# Reading a minibinder interface on an archaeal acetyltransferase

The target is ribosomal protein S18-alanine N-acetyltransferase from a Nitrososphaerota archaeon: MPDAKNNTKIRFATSKDIAEVISINFKTLPEHYSNSFFMELLLDSPETFVVAENNNKIIGYIMCRIEYGFSVIKKMSLARKGHVVSFAVLEEYRGKGIGKKLVEQAIEGMKIKKCNESYLEVRTDNIPAIKLYENLGFNRIATLNTYYKDSRNAFLMSAKLDRNN

The starting design is a 77-residue minibinder: MKKVTKEEFKDKLEKFKNSKTIEGMEEMKELLDEALTLSEEEIKEKFGFEGDDEEAKEVLEGIYKEVDKNYNKVLNQ

Folding the sequences together gives this model.
Amino acid sequence: MPDAKNNTKIRFATSKDIAEVISINFKTLPEHYSNSFFMELLLDSPETFVVAENNNKIIGYIMCRIEYGFSVIKKMSLARKGHVVSFAVLEEYRGKGIGKKLVEQAIEGMKIKKCNESYLEVRTDNIPAIKLYENLGFNRIATLNTYYKDSRNAFLMSAKLDRNN
Amino acid sequence: MKKVTKEEFKDKLEKFKNSKTIEGMEEMKELLDEALTLSEEEIKEKFGFEGDDEEAKEVLEGIYKEVDKNYNKVLNQ
Repeated sequence: MPDAKNNTKIRFATSKDIAEVISINFKTLPEHYSNSFFMELLLDSPETFVVAENNNKIIGYIMCRIEYGFSVIKKMSLARKGHVVSFAVLEEYRGKGIGKKLVEQAIEGMKIKKCNESYLEVRTDNIPAIKLYENLGFNRIATLNTYYKDSRNAFLMSAKLDRNN
Repeated sequence: MKKVTKEEFKDKLEKFKNSKTIEGMEEMKELLDEALTLSEEEIKEKFGFEGDDEEAKEVLEGIYKEVDKNYNKVLNQ
């Protein structure tokens, strides 16, 4: 049982969590994915699929992919990249450091998987998320015009990872 | 014997990532088969990489696995 004062736990997701993760995605983000896509990311990279649990309820998640190709930072160099695909915390639980803990754990997973860098896309008007990523060492490296289905712009943000495995 | 250039490799990889056609995936696999005959030092020289030894080949192998996974998905639909 978690402590009565702090019931929030950060842990790796399991398949039992996927229905709740999908529910959070629908409530909080305009980009939606199939059940099979969530399961694919869980199976392919469990070390970077993290949930926040409060009183046996999932209240936030982050899910990522390990990708191989050319670096988004050094564009003519090969890299192993940790891509933050989707990340959300229920509104009533925001502002409590839960999002920071989710991203930090995913980054640690990317380091274990030998990623050279992490990258993500974030809506240019999502100031709280942008500030969170900047505080964690991500830099804005490009603007992606009309990136989302609603024609909104994204920042491409990336962080070089210091691997300690 | 076909030689792999960095520019050709990057162009084909971007096409694979964008369109995932059977023909594009077969081309990418062919280029990767050739690139994976190279030594670690040759891969670093041709494709750029500032990591530890052996990691550049691991990235090429990771790309190969991604292409092969997508190829099998298309063939098995």

The site centers on the target stretch from Tyr68 to Arg80. Binder helix 1 lies against target Phe70 and Met76, while helix 3, the following loop and helix 4 gather around target Leu78. Charged target residues border these patches.

All structures and binding effects here are model predictions, not experimental findings. Each step mutates the running best and is compared with it.

## The loop at target Leu78 and its neighbors

Step 1. What does F47L+E50L, in helix 3 and the following loop, do to the starting design?

Result: Predicted binding is greatly reduced. Binder Phe47 originally packs against target Leu78, and Glu50 forms a salt bridge with target Lys74. Leucine supplies neither ring nor charge, but the variant has no reliable pose to show which loss matters. The starting design stays.

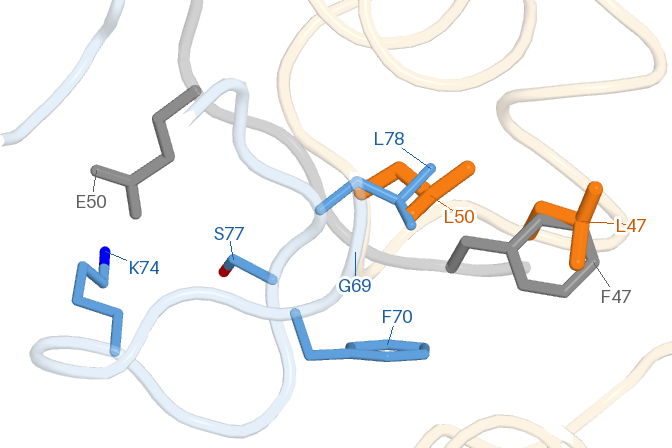
F47L+E50L laid onto the earlier pose near target Lys74 and Leu78, with old side chains gray, new ones orange and target residues blue. These views use one predicted model apiece and draw its polar contacts as dashes; the text counts only contacts that most of the models share.

Step 2. How does K6R+F49Y, in helix 1 and the loop, compare?

Result: Predicted binding is improved. Arg6 keeps lysine's packing and backbone hydrogen bond at target Met76 and also reaches target Phe70. Tyr49 still lies against target Leu78, while its added hydroxyl allows a hydrogen bond to target Asn116. Binder Glu50 stops packing on target Lys74 but gains a salt bridge to target Lys160. Both mutations extend existing contacts, so either may help. Both carry forward.

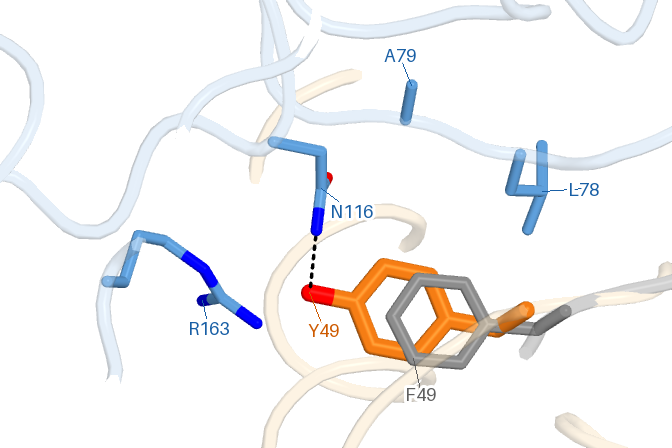
F49Y beside target Leu78, Ala79 and Asn116.

Step 3. What follows from T5S+G48A, near the N-terminus and in the loop?

Result: This pair improves predicted binding and joins the running best. Position 5 has no steady target contact either way. Gly48 shared a backbone hydrogen bond with target Leu78; Ala48 instead packs against target Ser77 and bonds to it through its own backbone. Binder Glu7 now touches target Met76, and the Glu50 backbone bonds to target Asn116. Alanine may steady the loop, though its effect is not isolated.

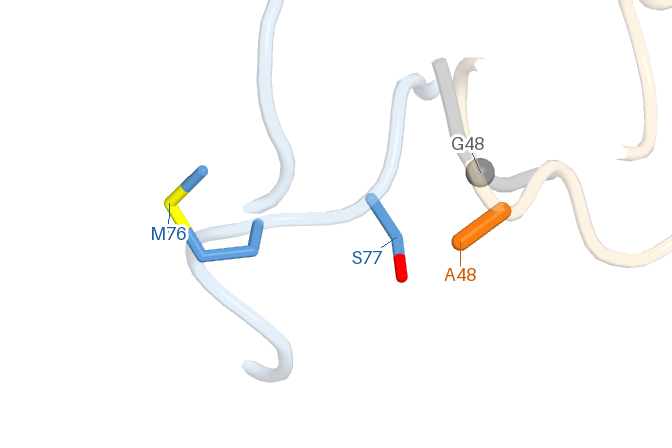
G48A beside target Met76 and Ser77.

## Helix 1 and the surface around target Phe70

Step 4. What is the effect of E7I+G62M, in helices 1 and 4?

Result: Predicted binding drops sharply. Met62 packs against target Tyr68, which glycine only grazed, but Ile7 loses glutamate's contact with target Met76. Binder Arg6 also loses its hold on target Phe70 and Met76. New contacts elsewhere apparently cannot compensate, and the pair is dropped.

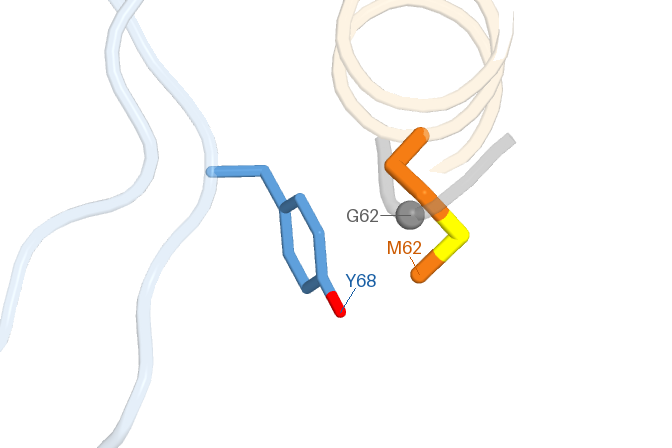
G62M beside target Tyr68.

Step 5. How does the binder fare with F9L+K15A, both in helix 1?

Result: Predicted binding is much reduced. Leu9 touches target Phe70 as Phe9 did, and position 15 has no steady contact before or after. Yet binder Arg6, Lys17 and Phe47 lose hydrogen bonds to the target backbone, suggesting a change in how the binder sits. Neither mutation is kept.

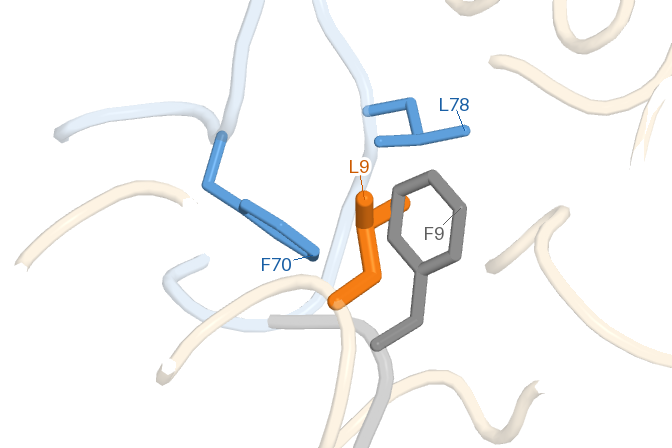
F9L with target Phe70 and Leu78.

Step 6. What about F9L+M28I, in helices 1 and 2?

Result: The reduction in predicted binding is large. Leu9 still meets target Phe70, and neither residue at 28 steadily touches the target. Binder Lys17, Phe47 and Ala48 lose hydrogen bonds to it. The running best stands.

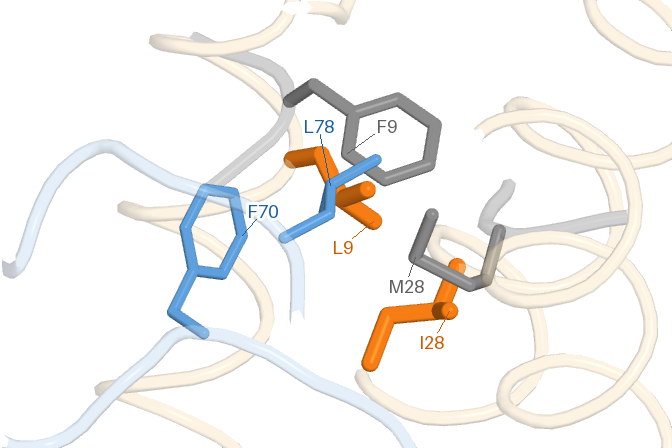
F9L+M28I with target Phe70 and Leu78.

Step 7. And V4P+F9L, in the N-terminal loop and helix 1?

Result: Predicted binding falls steeply, with no dependable pose, so the pair is discarded. Binder Val4 had no steady target contact. F9L is common to all three of these variants, which suggests that the larger aromatic ring suits target Phe70 better, although F9L is never tested alone.

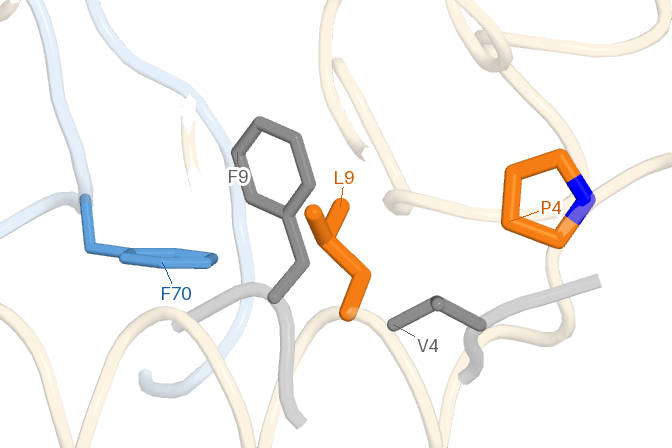
V4P+F9L with target Phe70.

## Charged and polar contacts, and helix 4

Step 8. What does E50K+L60V, in the loop and helix 4, do?

Result: It greatly reduces predicted binding and is not kept. Glu50 bridges target Lys74 and Lys160, where a lysine would probably be repelled. Valine also shortens a side chain that packs against target Leu78. Without a reliable pose, both explanations remain inferences.

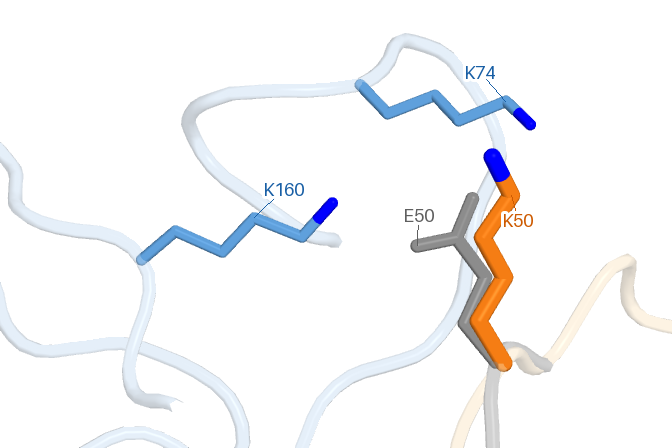
E50K with target Lys74 and Lys160.

Step 9. How does K17L+E66L, in helices 1 and 4, turn out?

Result: Predicted binding is strongly reduced. Lys17 donates a hydrogen bond to the backbone of target Tyr68, which leucine's side chain cannot do, and Glu66 only brushes that tyrosine. Neither leucine finds a steady contact, and salt bridges to target Lys114 and Asp44 disappear. The running best is retained.

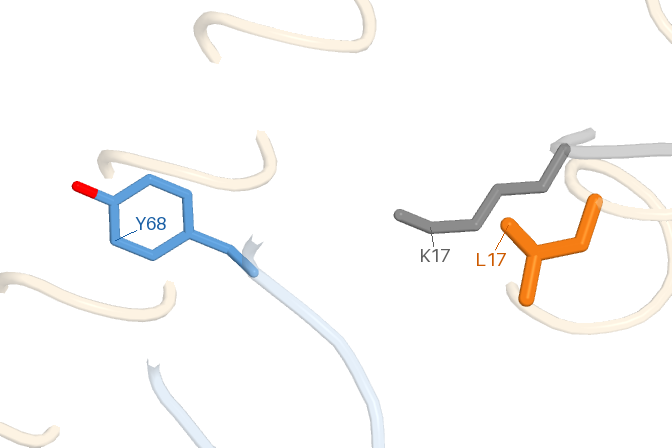
K17L beside target Tyr68.

Step 10. What happens with A48K+E55D, in the loop and helix 4?

Result: Predicted binding declines sharply. Lys48 keeps alanine's contacts with target Ser77, and Asp55 keeps the salt bridge to target Arg163. Binder Glu50, however, loses target Asn116 and Lys160. The added positive charge or the shorter acid may disturb the loop indirectly. Both are dropped.

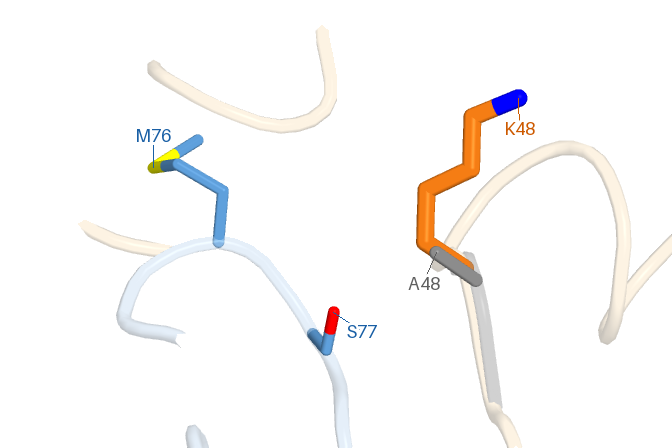
A48K beside target Met76 and Ser77.

Step 11. How does M28L+I63M, in helices 2 and 4, compare?

Result: Predicted binding is far lower. Position 28 still makes no steady contact, while Met63 adds target Gly69 to isoleucine's packing on target Tyr68. Binder Glu66 gains a hydrogen bond to the target backbone, but Arg6 and Lys17 lose theirs. Extra contact on helix 4 may come at helix 1's expense, and the pair is set aside.

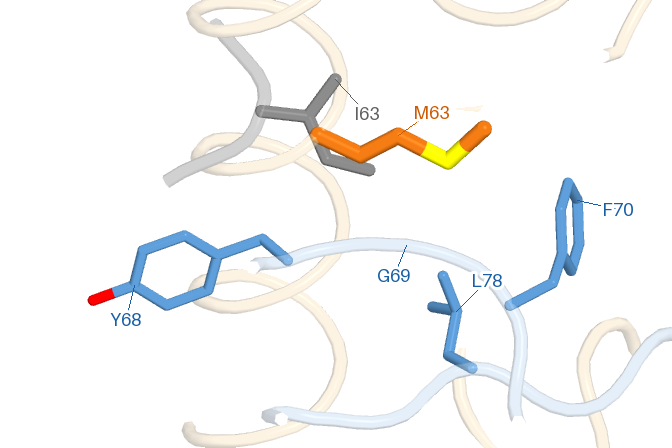
I63M with target Tyr68, Gly69 and Phe70.

## The loop facing target Asn116 and Lys160

Step 12. What comes of the loop mutations Y49L+G51Q?

Result: Predicted binding is greatly reduced, and the pose shifts. Leu49 packs against target Phe70 and Leu78, giving up tyrosine's contacts with target Ala79 and Asn116. Gly51 only skimmed target Arg163, whereas Gln51 hydrogen-bonds to target Ser77 and the Leu78 backbone. Binder Arg6 and Glu7 lose contacts, so the rearranged loop seems to cost helix 1 some grip. Neither mutation carries forward.

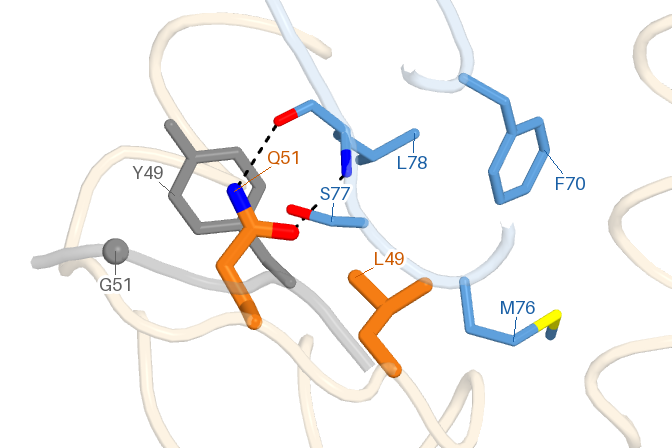
Y49L+G51Q with target Phe70, Ser77 and Leu78, the old binder laid onto the new pose.

Step 13. What does E50Q+G51D do in the same loop?

Result: Predicted binding suffers a large reduction. Neutral Gln50 loses the salt bridges to target Lys74 and Lys160, and Asp51 finds no steady partner. Binder Tyr49 also loses its hydrogen bond to target Asn116. An acid one position along apparently cannot replace Glu50, and the variant is dropped.

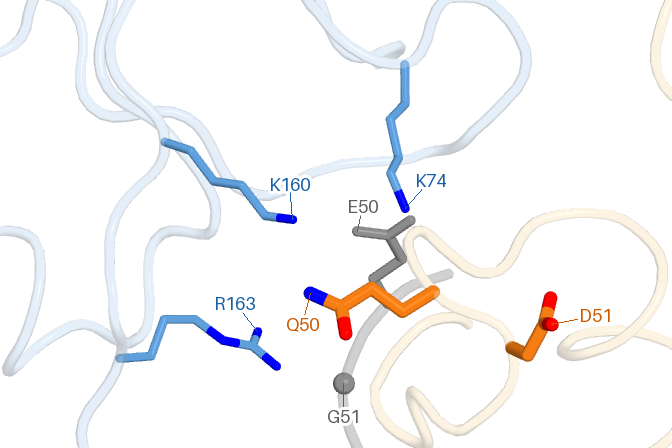
E50Q+G51D with target Lys74, Lys160 and Arg163.

Step 14. How does E50T+E55W, in the loop and helix 4, fare?

Result: This pair strongly reduces predicted binding and is left behind. Thr50 keeps none of glutamate's contacts. Trp55 trades the salt bridge to target Arg163 for packing on Arg163 and Asn116, plus a hydrogen bond to the latter, while binder Tyr49 loses its own bond there. Removing two acids probably suits this basic surface poorly.

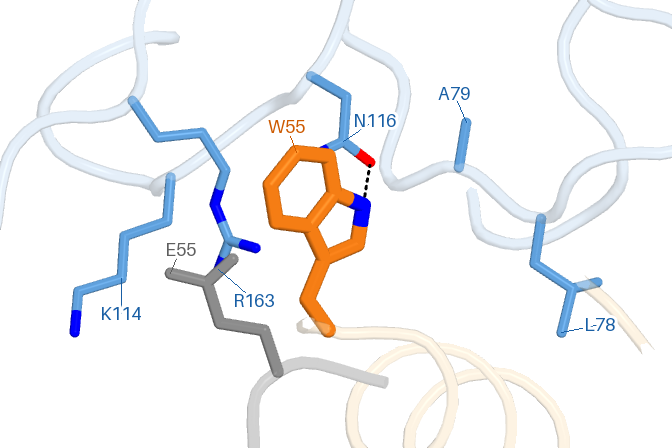
E55W with target Asn116 and Arg163.

Step 15. What is the effect of M25L+Y49F, in helix 2 and the loop?

Result: Predicted binding is much reduced. Position 25 has no steady target contact in either form. Phe49 keeps target Leu78 but loses Ala79 and Asn116, and the binder's Glu50 backbone also lets go of Asn116. Together with step 2, this points to a role for the tyrosine hydroxyl, though M25L may contribute. The running best holds.

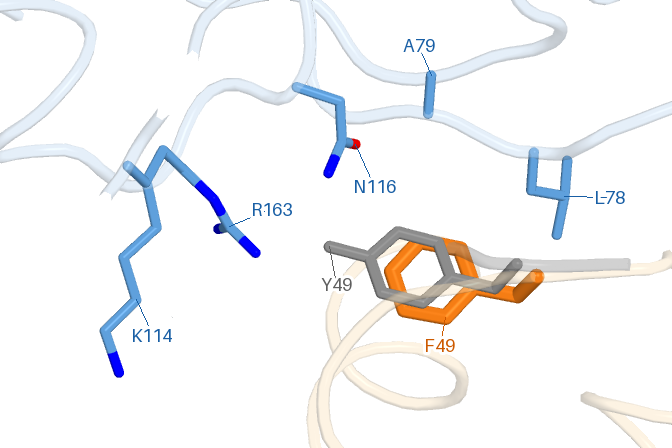
Y49F with target Leu78, Ala79 and Asn116.

Step 16. What follows from K10I+Y49M, in helix 1 and the loop?

Result: Predicted binding falls sharply, leaving no trustworthy pose. Lys10 packs against target Phe70 and Met76 and bonds to the backbone of target Lys75. Isoleucine cannot supply that bond, nor can methionine replace tyrosine's hydroxyl at target Asn116. Either loss could matter, and both mutations are discarded.

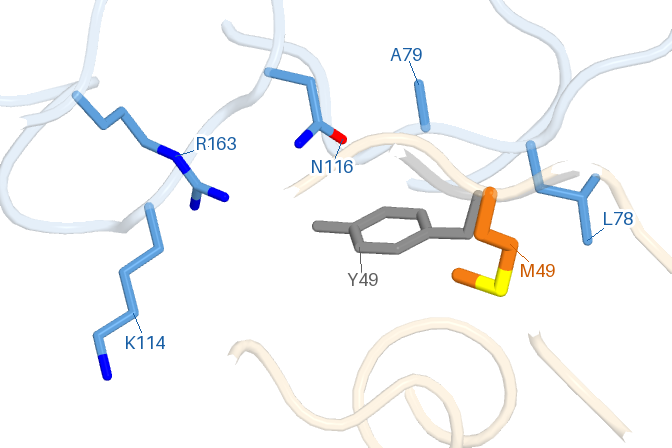
Y49M with target Leu78, Ala79 and Asn116.

Step 17. How does F47I+G51W, in helix 3 and the loop, compare?

Result: The loss in predicted binding is large, and no reliable pose emerges. Phe47 holds target Leu78 through packing and a backbone hydrogen bond. Branched isoleucine may fit less well, or tryptophan may crowd a loop shaped by glycine. The pair is not kept.

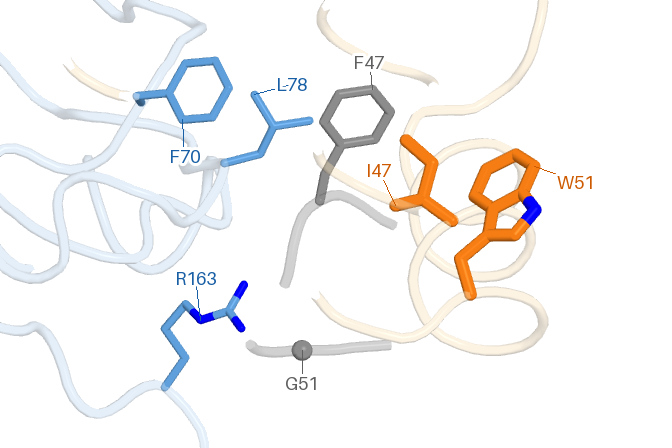
F47I+G51W laid onto the earlier pose with target Phe70, Leu78 and Arg163.

Step 18. What happens with the loop mutations Y49L+E50V?

Result: Predicted binding is greatly reduced, with no dependable pose. These hydrophobic side chains can provide neither Tyr49's hydrogen bond to target Asn116 nor Glu50's salt bridges to target Lys74 and Lys160, a plausible cause. The running best stays.

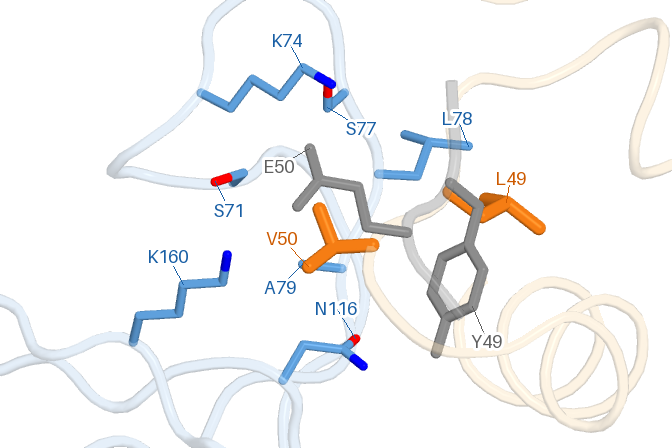
Y49L+E50V with target Lys74, Leu78, Asn116 and Lys160.

## What this target wants from a binder

The best design overall comes from step 3 and carries T5S+K6R+G48A+F49Y. Its predicted binding is greatly improved over the start, and its interface is modelled with confidence.

Final sequence: MKKVSREEFKDKLEKFKNSKTIEGMEEMKELLDEALTLSEEEIKEKFAYEGDDEEAKEVLEGIYKEVDKNYNKVLNQ

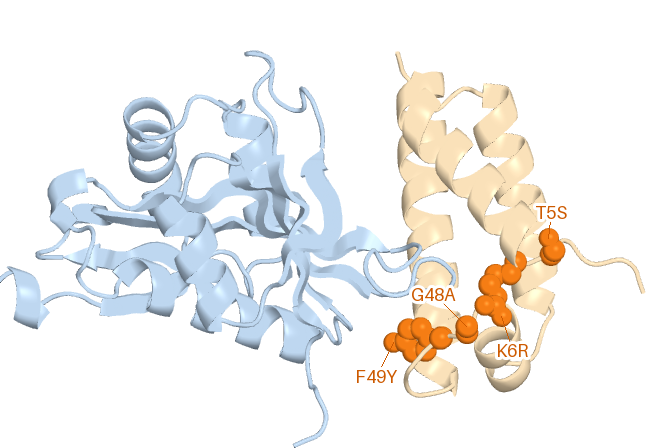
The final complex, with the target pale blue, the binder pale orange and side chains that differ from the start as orange spheres.

The predictions favor a hydrophobic center, with binder Phe9 and Leu13 on target Phe70, binder Phe47, Tyr49, Val59 and Leu60 around target Leu78, and binder Ile63 on target Tyr68. Along helix 1, they favor long hydrogen-bond donors, Arg6, Lys10 and Lys17, that reach the target backbone.

In the binder loop, the preferred pattern is a small alanine at 48, tyrosine at 49 to reach target Asn116, glutamate at 50 between target Lys74 and Lys160, and glycine at 51. Helix 4 completes the charge pairing: Glu55 meets target Arg163, Glu58 meets target Arg80 and Lys114, and Lys69 meets target Glu40 and Asp44.

The predictions disfavor replacing the aromatic rings at binder positions 9, 47 and 49, removing the charge at 50, or adding local contacts while helix 1 loses its hydrogen bonds. Because every step pairs two mutations, each single-position preference remains an inference.